# Antibody changes against Proteasome assembly chaperone 3

The target is Proteasome assembly chaperone 3 from Debaryomycetaceae: MTHLIEEININGIDYTIVITFNSKAHSKAPMSIYINQQGNQEMGDYIYTISSYSTYLNNSTNNDQIKSLNQLLVKKFNVPIFLNISGDIGTTSNVELFRSIVDLVEHSKSN

Starting Fv (H: heavy, L: light, each numbered sequentially; unprefixed residues are the target's): VH: QVQLKQSGAELVRPGASVKLSCKASGYTFTSSYLNWLKKRPGQGLEWIARINTNNGFVYYNENFKDKATLTAEKSSSNVYMQLSSLTSEDSAVYFCARAGYSYDSDGSYFLDVWGTGTTVTVSS VL: DIVMTQSQKFMSTSGGDRVSITCKTSQNVNSWLAWFQQKPGQSPKLLIYSASNRYTGVSDRFTGSGSGTEFIFTISYAQSEDLADYFCHQTYKSVETFGAGTKLELK

A model of the two together, with the target as the first chain:
């Protein structure tokens, strides 16, 4: 299993992103992704998505942004994904977060 | 209007290096990947690499990682590609292209804006 | 790398007919497939993205369909300005790949 911990800045907002995944070809193991807006101490939203089906493990903001983001991630990585977000990502678009996560994973494989 | 302006044609000798430029305008430079592609007569396009213009990370096609080096200059909104150890196989038209994105759909990206191309001729 | 296969290198039209070009991929690319047009001496132009979405300003005569490993690009009523090379492109895997292209010619 590969574990990534990276600090990134998107449009002036600092995030810590933690990604756990299996880098072997054809692995079907779930990914785990944690996104923390630095300075936030709330538990936040937590969702599990497989194919097009999602189930909330915690839903503290009562909005669907995390679900939409995880659906994009599952379509890209083609494995079930646990996504946890602590903080308000409403000021950062799902596309920007999605691309940052993809970049981090690609960067880890090019090393 | 979104534009990619590429540097002019290059005539170079075998073994030399060349540095091609792609200047972006009309959009936020750091918001999209920039890609470089190779087109030879009678052959399909080959993807060389893409650069994240925000952090400078480059993802290379393995076939080009010893040939091409991409860099970005935020202050001038330029991306550069240096081709090293030139041979006749490197004679081609080289394009830069910007990634566009499918917001709130399938998460894909696509090359929506292309430069006009730079012809590199490696004379024997 | 994902191999993109366009089985027809050339196609002919006498004008006004329907033209369809197939792109097969060696692996699943979901809907992350685009279609381009390129005329001699010009840069490629994006026509279709995400398998079936027309890019801004593209005529509704151009359509795309398919998903996964098989995709079809269709010109519903071929015109003289449609004489060009057409090729597919995938961005699903980190290494992007292109079809070799299909040249549409006048009979």
């Amino acid at each position: 299993m590969t574990h990534l911990i990276e600090e990134i800045n998107i449009n002036g907002i600092d995030y810590t992103i933690v990604i756990t995944f299996n880098s072997k070809a054809h692995s079907k193991a779930p990914m785990s992704i944690y996104i923390n807006q630095q300075g936030n101490q709330e538990m936040g939203d937590y969702i599990y998505t497989i194919s097009s089906y999602s189930t909330y493990l915690n839903n503290s903001t009562n909005n669907d942004q995390i679900k939409s983001l995880n659906q994009l991630l599952v379509k890209k990585f083609n494995v079930p994904i646990f996504l946890n977000i602590s903080g308000d990502i409403g000021t950062t678009s799902n596309v920007e977060l999605f691309r940052s996560i993809v970049d981090l994973v690609e960067h880890s494989k090019s090393n | 209007q979104v534009q990619l302006k590429q540097s002019g044609a290059e005539l170079v000798r075998p073994g030399a290096s060349v540095k091609l430029s792609c200047k972006a305008s009309g959009y936020t430079f750091t918001s999209s990947y920039l890609n470089w592609l190779k087109k030879r007569p009678g052959q399909g396009l080959e993807w060389i690499a893409r650069i994240n213009t925000n952090n400078g990370f480059v993802y290379y096609n393995e076939n080009f990682k010893d040939k091409a080096t991409l860099t970005a200059e935020k202050s001038s909104s330029n991306v550069y590609m240096q081709l090293s150890s030139l041979t006749s196989e490197d004679s081609a038209v080289y394009f830069c292209a910007r990634a566009g994105y499918s917001y709130d759909s399938d998460g894909s990206y696509f090359l929506d804006v292309w430069g006009t191309g730079t012809t590199v001729t490696v004379s024997s | 790398d994902i191999v993109m296969t366009q089985s027809q290198k050339f196609m002919s039209t006498s004008g006004g007919d329907r033209v369809s070009i197939t792109c097969k991929t060696s692996q699943n690319v979901n809907s992350w497939l685009a279609w381009f047009q390129q005329k001699p001496g010009q840069s490629p132009k994006l026509l279709i993205y995400s398998a079936s979405n027309r890019y801004t300003g593209v005529s509704d005569r151009f359509t795309g369909s398919g998903s996964g490993t098989e995709f079809i690009f269709t010109i519903s009523y071929a015109q003289s300005e449609d004489l060009a090379d057409y090729f597919c492109h995938q961005t699903y895997k980190s290494v992007e790949t292109f079809g070799a292209g299909t040249k549409l010619e006048l009979k």

All structures and binding outcomes here are computed, not measured.

## The heavy chain facing Arg99 and Asp103

Introduce H:Y33F and H:Y101V and you get a predicted decline in binding. In CDR-H1, H:Tyr33 packs against Arg99 and Asp103 and hydrogen-bonds to the latter. Phenylalanine lacks the hydroxyl for that bond and settles against Glu96 and Arg99. In CDR-H3, position 101 trades Arg99 for Val95. The pose shifts, moving the H:Arg50 salt bridge from Glu106 to Asp103, near the like-charged Arg99. The starting design stays.

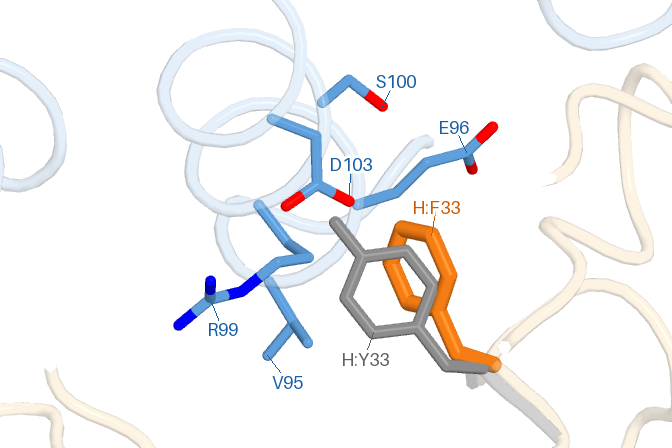
H:Y33F near Glu96, Arg99 and Asp103, with the old side chain gray, the new one orange and target residues blue. Here and below, any dashes link polar atoms that lie close in one sampled model; some don't hold up in repeat predictions, and the text doesn't count them.

A variant with H:Y101H, H:Y103F and L:S94R should come out far behind the starting design. No reliable pose emerges. Originally, H:Tyr101 rests on Arg99, H:Tyr103 has no lasting contact, and L:Ser94 in CDR-L3 hydrogen-bonds to Glu106. Arginine might seem a natural partner for that glutamate, but it could crowd the site.

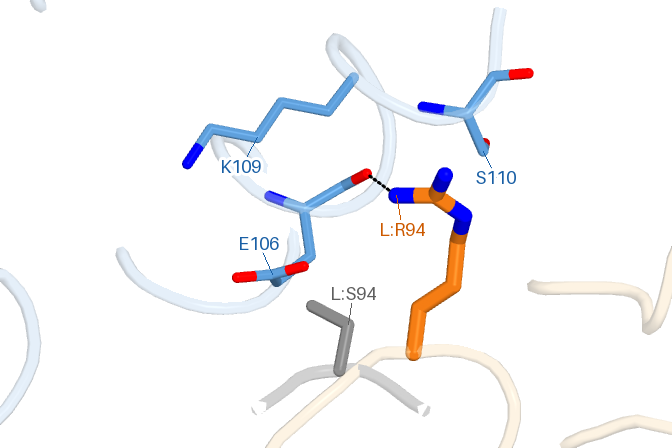
L:S94R beside Glu106, Lys109 and Ser110.

H:Y33F with L:T91S is probably a much worse binder. The model cannot place it with any certainty. The hydroxyl that bonds to Asp103 is gone again, while L:Thr91 only grazes Lys76, so the old contacts hardly explain a drop this large.

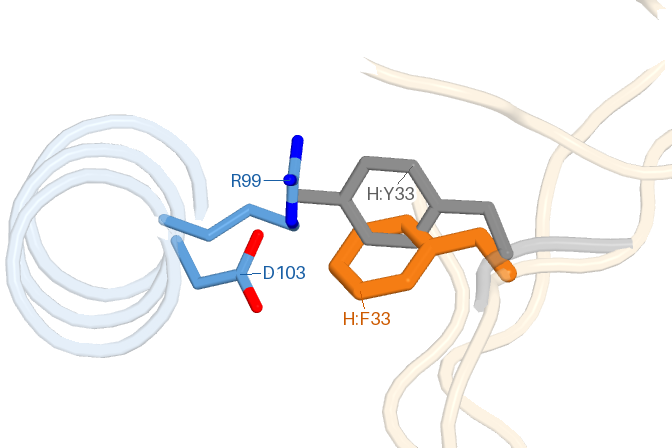
H:Y33F with Arg99 and Asp103.

What H:Y33F, H:Y103E and H:Y109F do to predicted binding is improve it. H:Phe33 again moves onto Glu96 and Arg99, and H:Arg50 switches to Asp103. H:Phe109 now packs against Arg99, which the tyrosine only brushed, and H:Asn52 hydrogen-bonds to Glu96 instead of Asp103. H:Glu103 makes no lasting contact. Since H:Y33F also appears in two losing variants, its partners likely matter. All three changes carry forward into the best design so far.

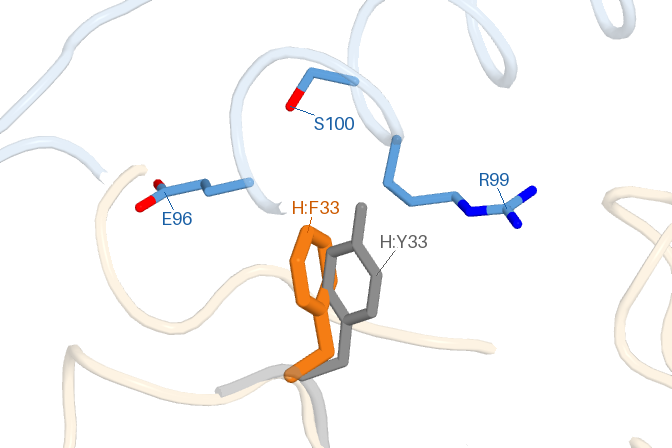
H:Y33F among Glu96, Arg99 and Ser100.

## CDR-H2 and its neighbors

Introduce H:N54Y, H:Y59F and H:S105N and modelled binding declines. H:Asn54 hydrogen-bonds to Asn11 and Glu96, whereas tyrosine merely packs against Asn11 and Thr92. H:Phe59 keeps the packing on Asp103 and His107 but cannot bond to the His107 backbone. H:Asn52 also loses its bond to Glu96, and position 105 stays peripheral. Shedding several polar contacts without replacements plausibly explains the decline.

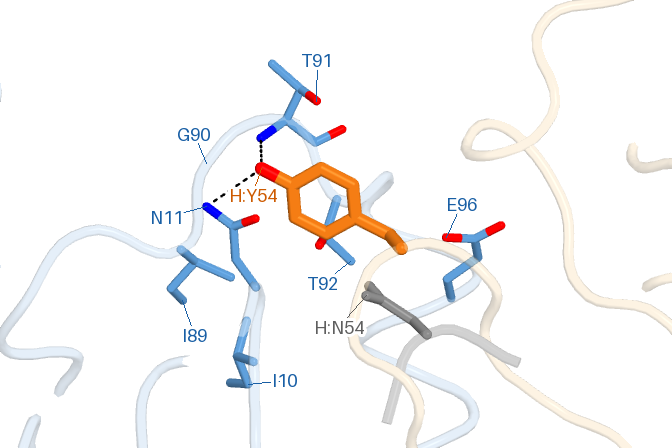
H:N54Y near Asn11, Thr92 and Glu96.

If H:N54G, L:Y92L and L:K93D are tested, they should come out level with the best design so far. Glycine gives up the contacts of H:Asn54. L:Leu92 keeps the backbone bond to Lys76 but loses the ring's packing, and L:Asp93 drops the lysine's contact with Glu106. The pose shifts, restoring the H:Arg50 bridge to Glu106 and the H:Asn52 bond to Asp103, which may offset those losses. These changes are not kept.

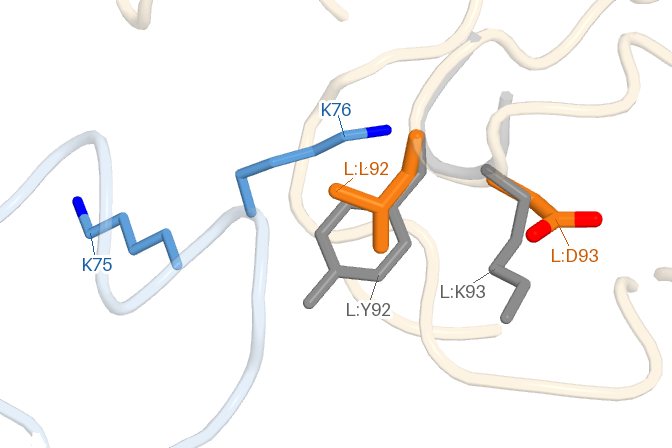
L:Y92L and L:K93D with Lys75 and Lys76.

The combination H:F57Y, H:Y59W and H:F109L probably binds far worse. It has no dependable pose. In the best design so far, H:Phe57 lies against Leu104, H:Tyr59 against Asp103 and His107, and H:Phe109 against Arg99. Enlarging two neighboring rings may crowd the helix, while leucine offers Arg99 no flat face.

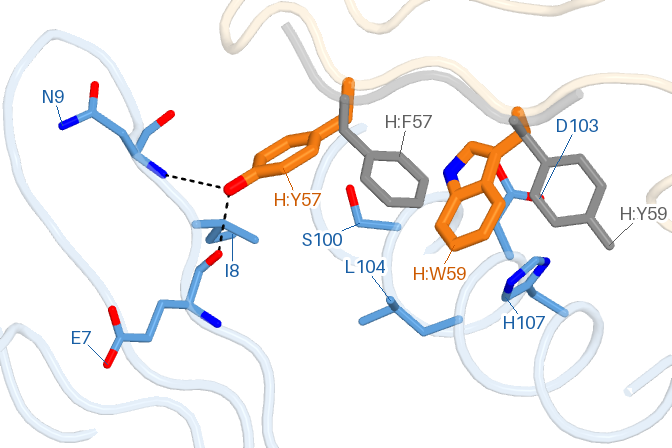
H:Y59W and H:F57Y near Asp103, Leu104 and His107.

What H:R50N and H:F109M do to predicted binding is reduce it sharply. The complex is too uncertain to read. Asparagine is short and neutral, so it cannot reproduce the H:Arg50 salt bridge to Asp103, and methionine replaces the ring that lies on Arg99. Either loss could be responsible.

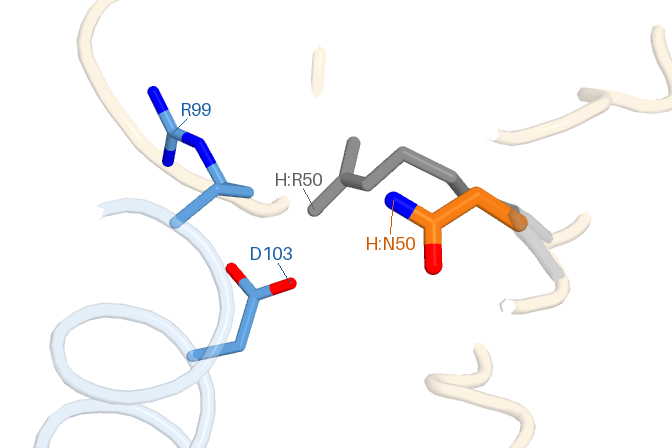
H:R50N with Arg99 and Asp103.

Introduce H:R50W, H:Y59F and H:Y101I and you get a steep predicted decline. Again no trustworthy pose appears. The changes remove the charge that pairs with Asp103, the hydroxyl by His107 and the ring on Val95. Both replacements of H:Arg50 fare badly, suggesting that its salt bridge outweighs any repulsion from Arg99, though neither is tested alone.

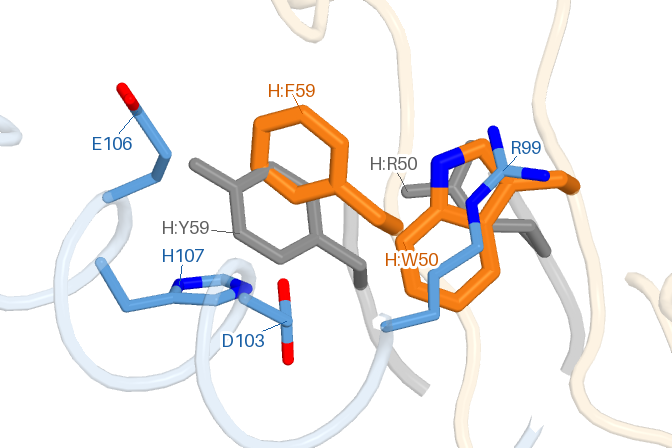
H:R50W and H:Y59F near Arg99, Asp103, Glu106 and His107.

## CDR-H3 and the light chain around Phe98 and Lys76

A variant with H:F57N and H:Y101V should come out ahead of the best design so far. H:Asn57 gives up the packing on Leu104, but H:Val101 reaches Phe98 as well as Val95. H:Phe109 also gains Phe98, and H:Ser105 forms a backbone bond to Lys75. A compact side chain may let CDR-H3 sit closer to this hydrophobic patch. Context evidently matters, since the earlier H:Y101V variant misses Phe98 and ranks worse. Both changes carry forward.

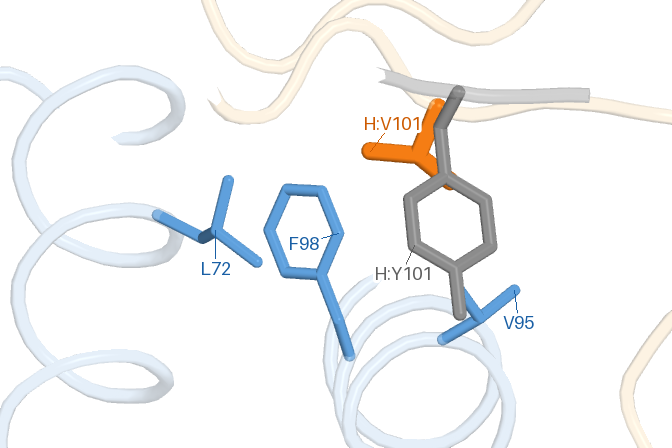
H:Y101V beside Leu72, Val95 and Phe98.

H:S32N with L:W32Y and L:Y55F is probably a far weaker binder. The model finds no convincing placement. Of the residues replaced, only L:Trp32 in CDR-L1 holds a consistent contact, lying against Lys76 and Phe98. That makes it the likeliest culprit, as tyrosine offers less surface to span the two.

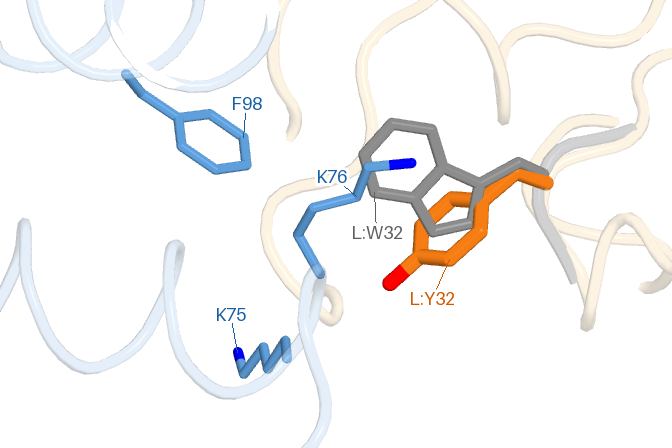
L:W32Y with Lys75, Lys76 and Phe98.

The predicted effect of H:N55T, H:S105G and H:D106G is to reduce binding greatly. H:Thr55 packs on Asn9 and Ile10 in place of the asparagine's bond to the Asn9 backbone. H:Gly105 loses the bond to Lys75, and H:Gly106 makes only glancing contacts. H:Val101 also leaves Phe98, and L:Trp32 leaves Lys76. Two adjacent glycines may make CDR-H3 too flexible to hold this arrangement.

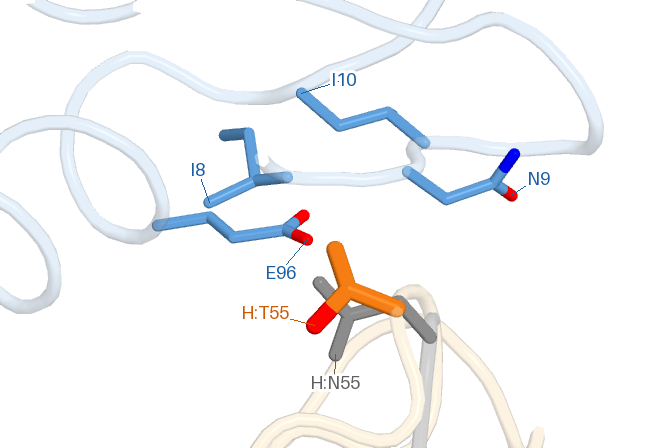
H:N55T near Asn9, Ile10 and Glu96.

Introduce H:Y59I, H:D106P and L:T91S and expected binding declines. The pose shifts, and position 59 moves from Asp103 to Glu106 and His107. H:Pro106 packs against Leu72 and Val95, where the aspartate only skimmed Lys75, and L:Ser91 gains a backbone bond to Lys76. H:Phe33 loses Glu96 and H:Arg50 stops packing on Arg99, but with so many gains, the contacts do not explain the result.

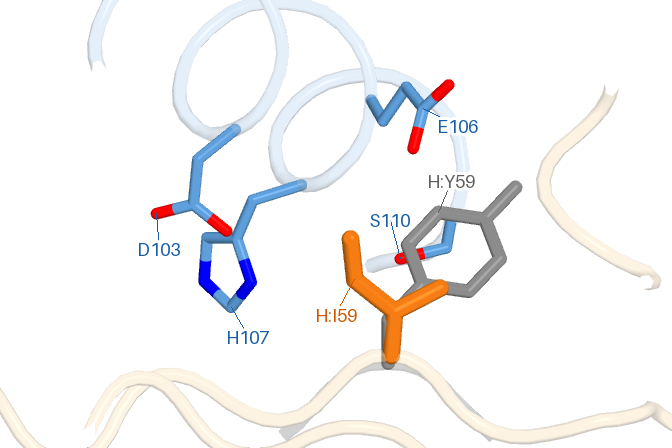
H:Y59I among Asp103, Glu106, His107 and Ser110.

If H:S105D and L:W32Y are tested, they should fall far behind the best design so far. No pose is clear enough to interpret. H:Ser105 contacts Lys75 through the backbone, which aspartate could also do in principle. The large ring on Lys76 and Phe98 is harder to replace, and this second drop with L:W32Y points toward the tryptophan.

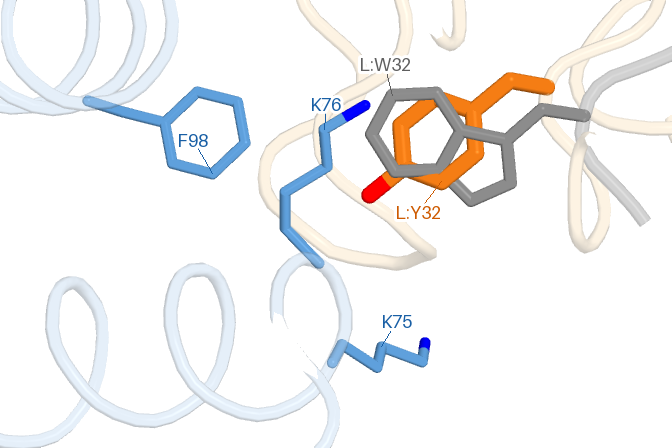
L:W32Y next to Lys75, Lys76 and Phe98.

H:S105D with L:Y92L and L:S94L is probably a better binder. H:Asp105 keeps the backbone bond to Lys75, and its charge may suit the nearby lysines. L:Leu92 retains both the backbone bond and the packing at Lys76. L:Leu94 gives up the serine's hydrogen bonds to Asp103 and Glu106 but still packs on Glu106. As the pose shifts, H:Arg50 bridges to Glu106, H:Phe33 trades Glu96 for Asp103, and H:Ser31 gains a backbone bond to Arg99. All three changes are kept, with no way to divide the credit.

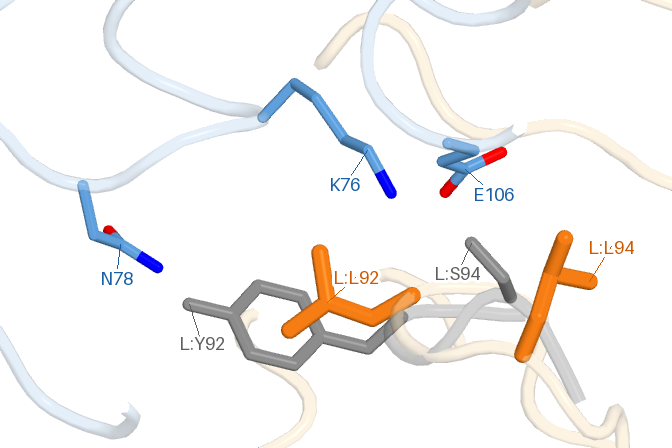
L:S94L and L:Y92L near Lys76, Asn78 and Glu106.

## The whole interface

That variant is the best overall, with a confidently modelled interface and far better predicted binding than the start. It carries H:Y33F, H:F57N, H:Y101V, H:Y103E, H:S105D, H:Y109F, L:Y92L and L:S94L.

Final sequence: VH: QVQLKQSGAELVRPGASVKLSCKASGYTFTSSFLNWLKKRPGQGLEWIARINTNNGNVYYNENFKDKATLTAEKSSSNVYMQLSSLTSEDSAVYFCARAGVSEDDDGSFFLDVWGTGTTVTVSS VL: DIVMTQSQKFMSTSGGDRVSITCKTSQNVNSWLAWFQQKPGQSPKLLIYSASNRYTGVSDRFTGSGSGTEFIFTISYAQSEDLADYFCHQTLKLVETFGAGTKLELK

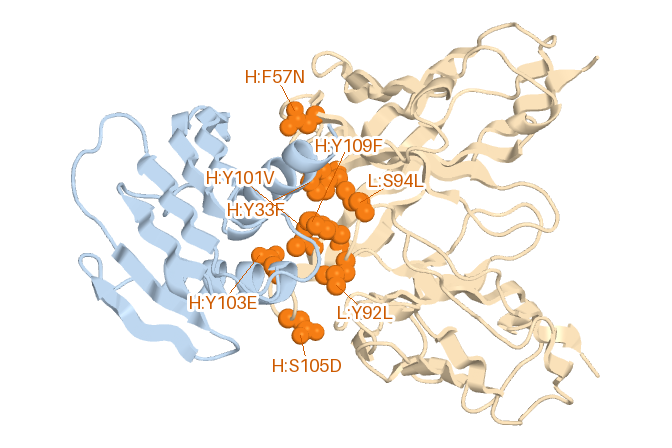
The final complex, with the target pale blue, the binder pale orange and changed side chains as orange spheres.

The predictions favor covering the hydrophobic stretch of Val95, Phe98 and Val102 with a compact H:Val101 and an aromatic H:Phe109, while L:Trp32 spans Phe98 and Lys76. Lys75 and Lys76 are held largely through backbone bonds and packing, so leucine serves at L:92.

Along the helix from Arg99 to Ser110, they favor rings at H:33 and H:59, an arginine at H:50 to pair with Glu106, and small polar side chains around Asp103. Asparagines at H:52, H:55 and H:57 all hydrogen-bond to that aspartate in the final model.

The predictions argue against removing the H:Arg50 charge, shrinking L:Trp32, replacing H:Tyr59, making H:109 aliphatic or putting paired glycines in CDR-H3. Each of these lessons comes from combined changes, and the same substitution can fare differently as its neighbors and the pose change.